Researcher: The target is ribose 5-phosphate isomerase B from Heterotrichida.

Target sequence: MDKPRIVFASDHAGFQYKSILSLFLESKGYTILDVGCTSAEPTDFPIYAKLGCEKIINKEAELGVFICGSGIGISIAANRYNGIRCAVCHDYFTATNCRLKDHANVIALGERVLGIEVAKQMVEAFVATVCNMENPDYGRRAAMIDSIMDNE

Starting binder: DDDDDDDDEERFRRLARIALRLLRYLQRLAEESGEGGDSEEFEEFIDVQMERFEDALLSGDLDEIEDIIRDLAEYLFENSGDDDDLIELFEEAR

Modeller: All structures and changes in binding here are predictions, not measurements.

Researcher: What happens with L to G at position 57, in the binder's second helix?

Modeller: The variant is predicted to bind more weakly. L57 rests against the target's I20, whereas with glycine the complex cannot be modelled reliably. Removing the side chain probably costs hydrophobic contact and may loosen the helix. The starting design remains the running best.

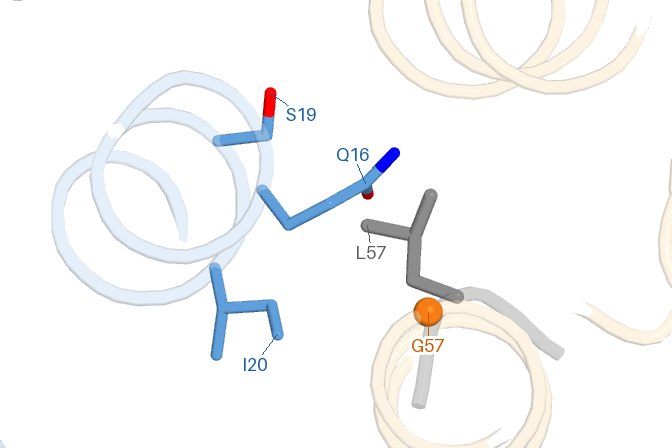
L to G at position 57 near target Q16, S19 and I20, with the old side chain gray, the new one orange and target residues blue. The close-ups each come from a single predicted structure, whose polar contacts are dashed; the text goes by what most predictions agree on, which may be fewer bonds.

Researcher: And E to K at position 54, on the same helix?

Modeller: Predicted affinity falls sharply, so E54 stays. The glutamate lies against the target's I20 and forms a salt bridge with its K120, despite the like charge of target E117 nearby. The lysine variant has no dependable placement, plausibly because attraction to K120 becomes repulsion.

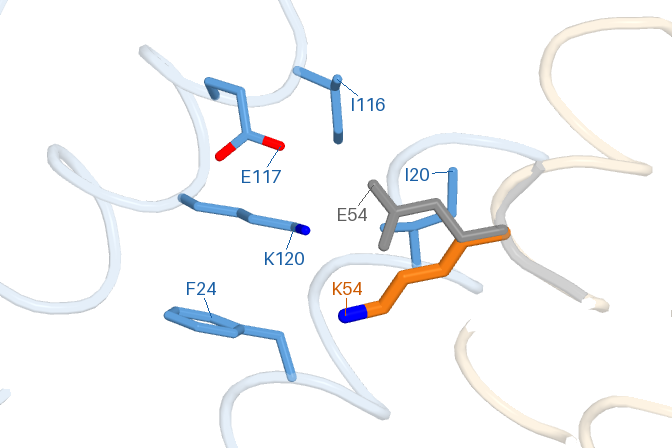
E to K at position 54, laid onto the earlier design's pose, with target I20, F24, I116, E117 and K120.

Researcher: What about A to E at position 16, in the first helix?

Modeller: This design is predicted to bind more weakly and is set aside. The binder's A16 sits against the ring of the target's F15. With glutamate the binding arrangement is uncertain, but a larger, charged group probably fits poorly against that nonpolar surface.

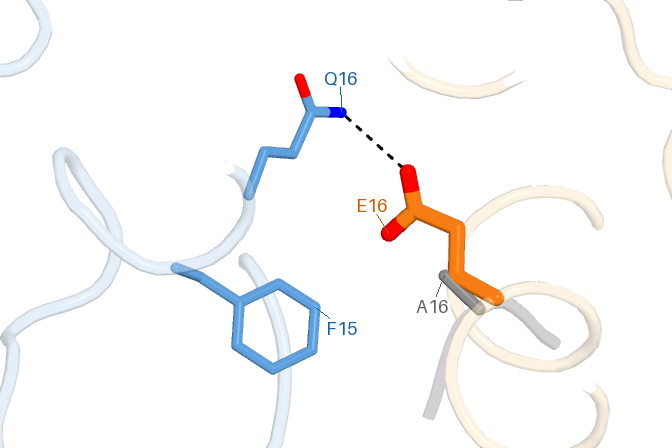
A to E at position 16, with target F15 and Q16.

Researcher: Next door, what does R to K at position 17 do?

Modeller: Predicted affinity is essentially unchanged, and arginine stays. It only grazes the target's F15, while lysine settles against T38 in a target loop. Both are long and positive, and the new contact brings no evident advantage.

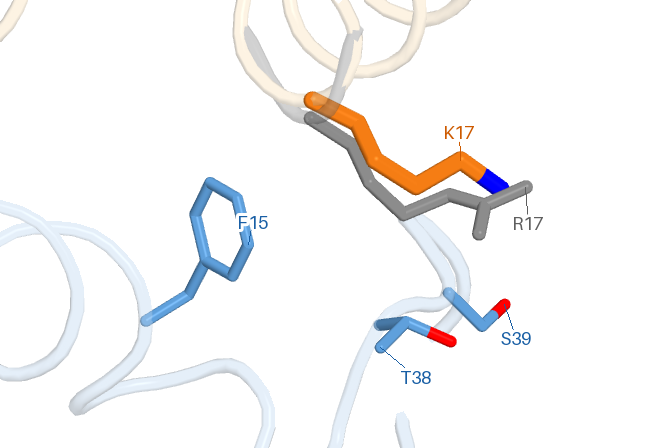
R to K at position 17, with target F15, T38 and S39.

Researcher: How does E to M at position 54 fare?

Modeller: It is predicted to bind far more weakly, so the running best stands. Methionine could in principle cover the target's I20 and avoids repelling its E117, yet no trustworthy complex emerges. Since a neutral and a positive replacement both fare badly, the likely common cause is losing the salt bridge to target K120.

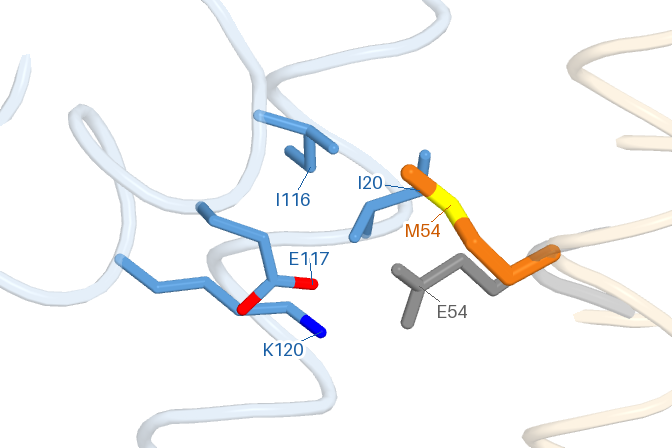
E to M at position 54, laid onto the earlier design's pose, with target I20, I116, E117 and K120.

Researcher: What comes of E to R at position 31, further along the first helix?

Modeller: Predicted affinity rises, making this the running best. Glutamate skims the target's E26; arginine skims both that residue and G29. The binder's Q27 also gains a hydrogen bond to the backbone of target S27. Replacing a negative charge with a positive one near E26 may explain the gain, though the direct contacts are faint.

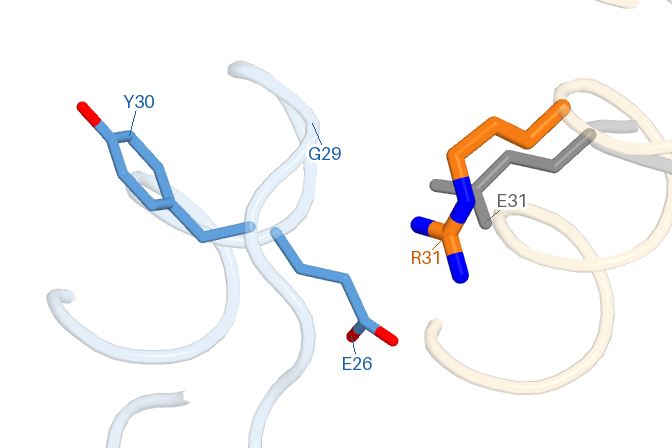
E to R at position 31, with target E26, G29 and Y30.

Researcher: On that background, what about L to R at position 58, in the second helix?

Modeller: The variant is predicted to bind more weakly, and leucine stays. L58 nestles against the target's I20 and I116, while arginine keeps only I116. Its stem can supply some nonpolar contact, but its charged tip presumably suits this hydrophobic patch poorly.

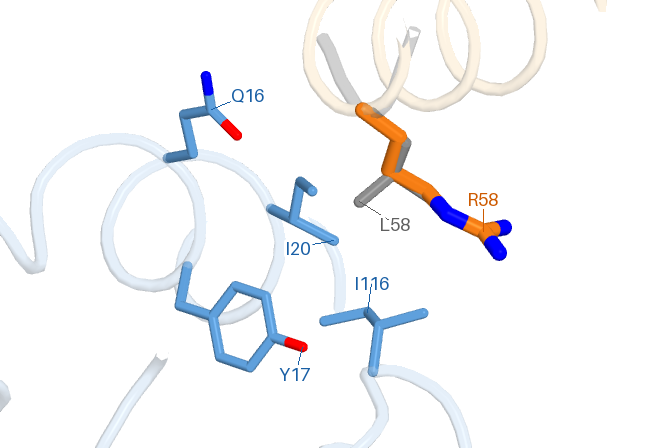
L to R at position 58, with target Q16, Y17, I20 and I116.

Researcher: And R to N at position 17?

Modeller: Predicted affinity rises substantially, and this becomes the running best. Both residues merely brush the target's F15 and T38, so their own contacts don't explain it. Nearby, binder F12 gains contact with target Q16, binder R13 with target F15, and binder R14 with target S39. Perhaps a short, neutral side chain lets this stretch settle in a way that arginine and lysine do not.

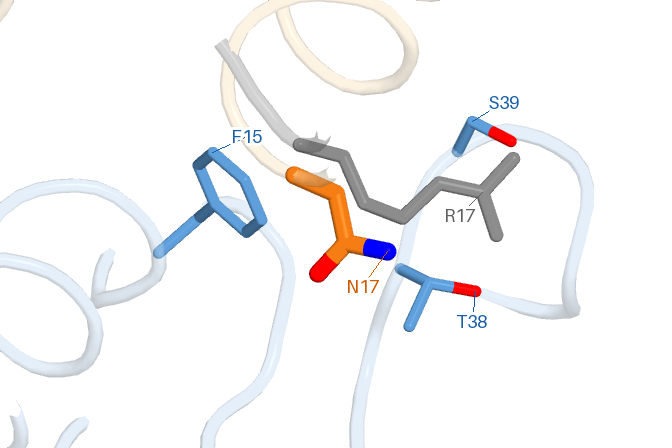
R to N at position 17, with target F15, T38 and S39.

Researcher: What does E to N at position 9 do?

Modeller: Predicted affinity holds about level, so E9 stays. Neither side chain, early in the first helix, makes lasting contact with the target, which is probably why removing the charge matters little.

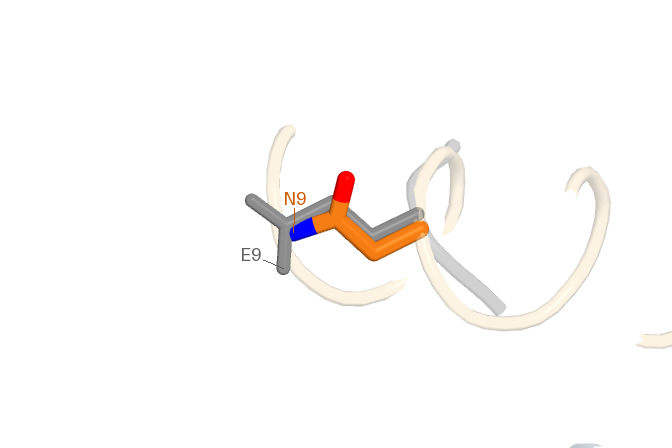
E to N at position 9, with no target residue close enough to be drawn.

Researcher: What about L to A at position 58?

Modeller: This design is predicted to bind much more weakly and is dropped. Alanine gives up leucine's contacts with target I20 and I116 and only just reaches target Q16. The binder's F12 also loses its contact with Q16. Arginine at least retained I116, so nonpolar reach seems to matter here.

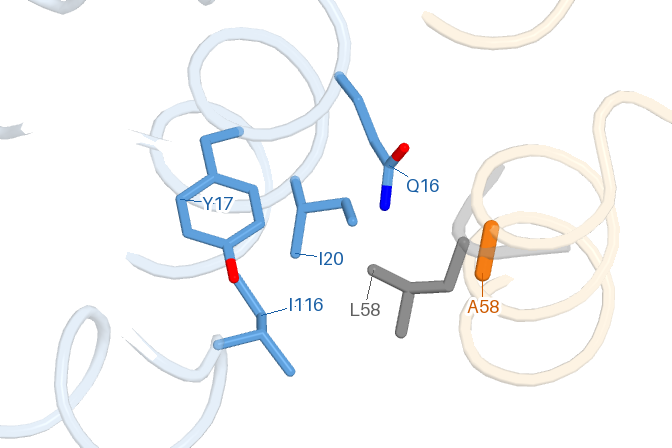
L to A at position 58, with target Q16, Y17, I20 and I116.

Researcher: Back in the first helix, how does Q to V at position 27 fare?

Modeller: It is predicted to bind more tightly and becomes the running best. Glutamine touches the target's S27 and hydrogen-bonds to its backbone. Valine gives up that bond but fits against both target E26 and S27. Binder R28 gains a salt bridge to E26, and binder R31 now lies against target G29, bonding to its backbone. A compact nonpolar residue may let this end of the helix sit more snugly.

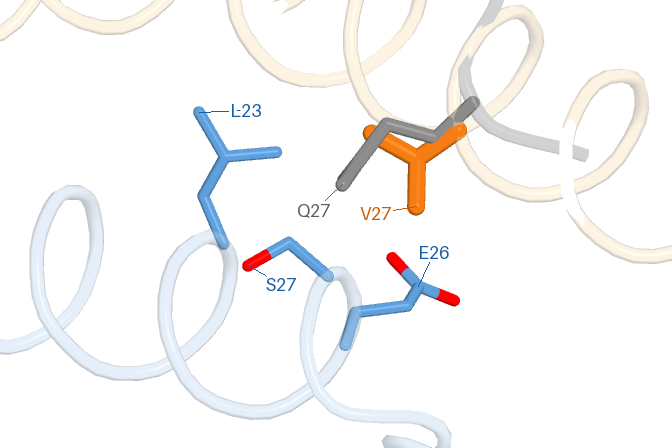
Q to V at position 27, with target L23, E26 and S27.

Researcher: And L to A at position 20, on that helix?

Modeller: Predicted affinity falls, so leucine stays. It covers the target's S19 and L23, whereas alanine scarcely reaches L23. Binder R24 also loses its contact and backbone hydrogen bond with target I32, and binder R31 its bond to target G29. Leucine's bulk probably helps position the rest of the helix.

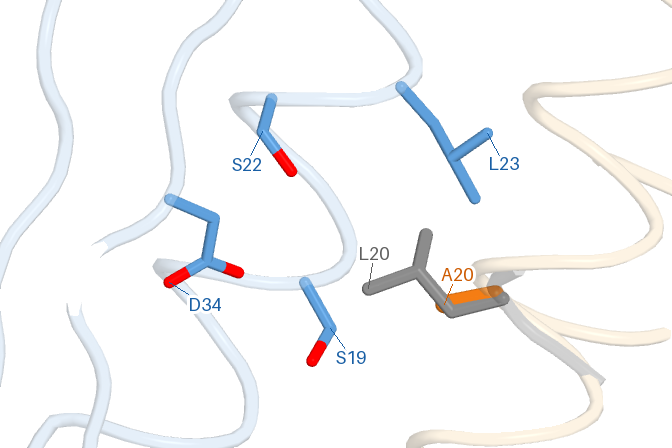
L to A at position 20, with target S19, S22, L23 and D34.

Researcher: What happens with R to K at position 31?

Modeller: Predicted affinity hardly moves, and arginine is retained. It hydrogen-bonds to the backbone of target G29 and Y30, in a loop, while lysine only lightly touches target E26 and G29. Those bonds therefore look dispensable; the shared positive charge, or simply the absence of glutamate, may count for more.

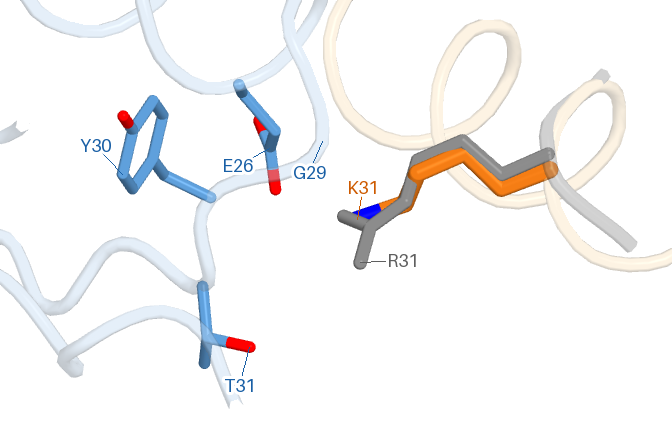
R to K at position 31, with target E26, G29, Y30 and T31.

Researcher: What about F to Y at position 12, in the first helix?

Modeller: The variant is predicted to bind about as tightly, so F12 stays. Phenylalanine has only glancing contact with the target's Q16 in this model, and tyrosine, with its added hydroxyl, hydrogen-bonds to it. Binder R31 meanwhile loses its bond to target G29. An exposed hydrogen bond competes with water, so it may add little.

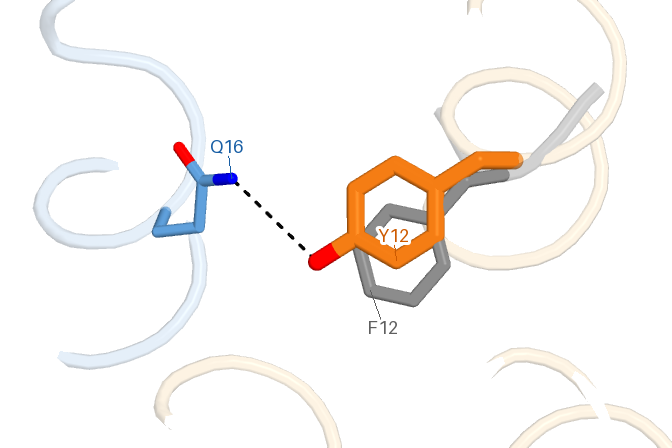
F to Y at position 12, with target Q16.

Researcher: And L to F at position 57?

Modeller: Predicted affinity stays much the same, and leucine is kept. Phenylalanine preserves leucine's contacts with target Q16 and I20, adding contact with S19 and a backbone hydrogen bond to Q16. Binder L58 gains target Q16 and Y17, and binder R13 forms a salt bridge with target E41. However, R13 leaves target F15, and both it and binder R14 leave target S39, so gains and losses may cancel. Unlike glycine, either large hydrophobic residue seems to serve.

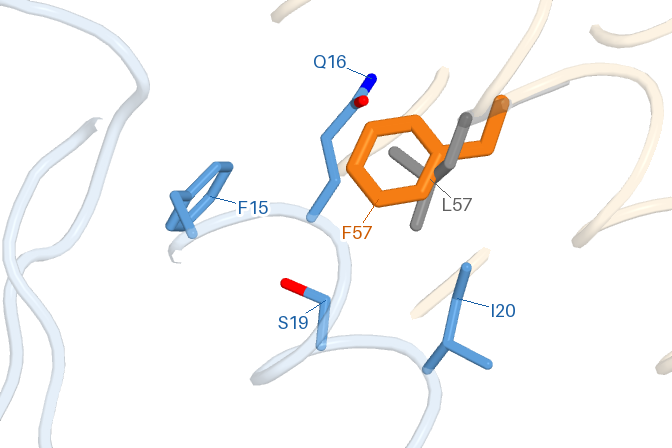
L to F at position 57, with target F15, Q16, S19 and I20.

Researcher: What does V to I at position 27 do?

Modeller: There is no appreciable change in predicted affinity, so valine stays. Isoleucine keeps contact with target E26 but not S27. Binder R24 trades target I32 for a hydrogen bond to target S22 and a salt bridge with target D34. The two branched nonpolar residues appear interchangeable.

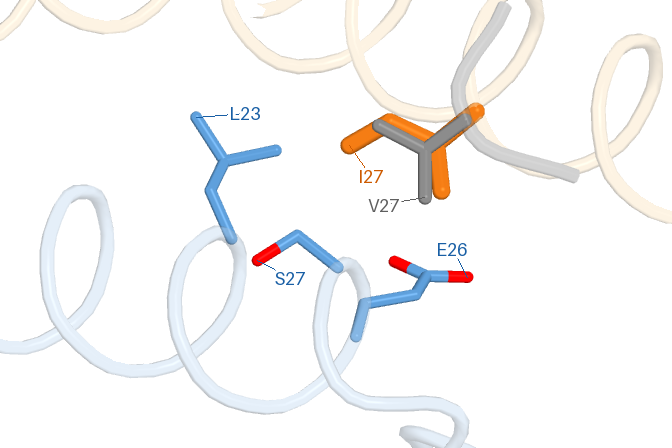
V to I at position 27, with target L23, E26 and S27.

Researcher: Which design is best overall?

Modeller: The one with three substitutions: E to R at position 31, R to N at position 17 and Q to V at position 27. It is predicted to bind far more tightly than the start, with a confidently modelled interface.

Final binder: DDDDDDDDEERFRRLANIALRLLRYLVRLARESGEGGDSEEFEEFIDVQMERFEDALLSGDLDEIEDIIRDLAEYLFENSGDDDDLIELFEEAR

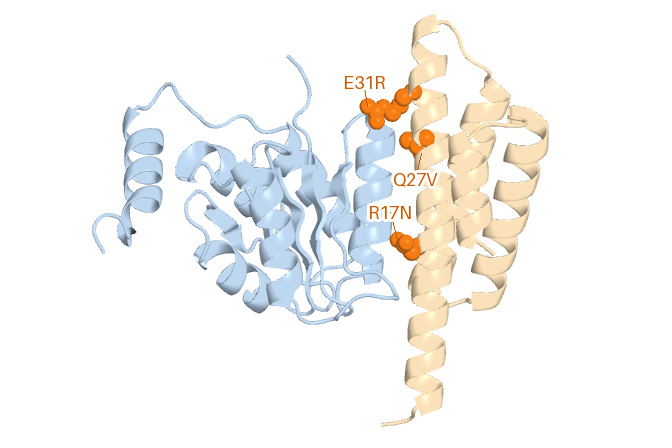
The whole final complex, with the target pale blue, the binder pale orange and side chains that differ from the start as orange spheres.

Researcher: What does this target want from a binder?

Modeller: The predictions favor two helices presenting nonpolar side chains to the target's F15, S19, I20 and L23. On the binder, that means leucine at 20 and 58, leucine or phenylalanine at 57, and alanine over glutamate at 16. Binder L23, M50 and F53 also meet the target's L23, though no step tests them. Glutamate at binder position 54, paired with target K120, appears crucial.

Along the binder's first helix, they favor asparagine at 17, valine or isoleucine at 27, and arginine or lysine at 31, near the target's E26, which binder R24 and R28 engage through salt bridges. They argue against shrinking the leucines at 20, 57 and 58, putting charge against the hydrophobic patches, neutralizing or reversing E54, and assuming that an extra hydrogen bond will raise predicted affinity.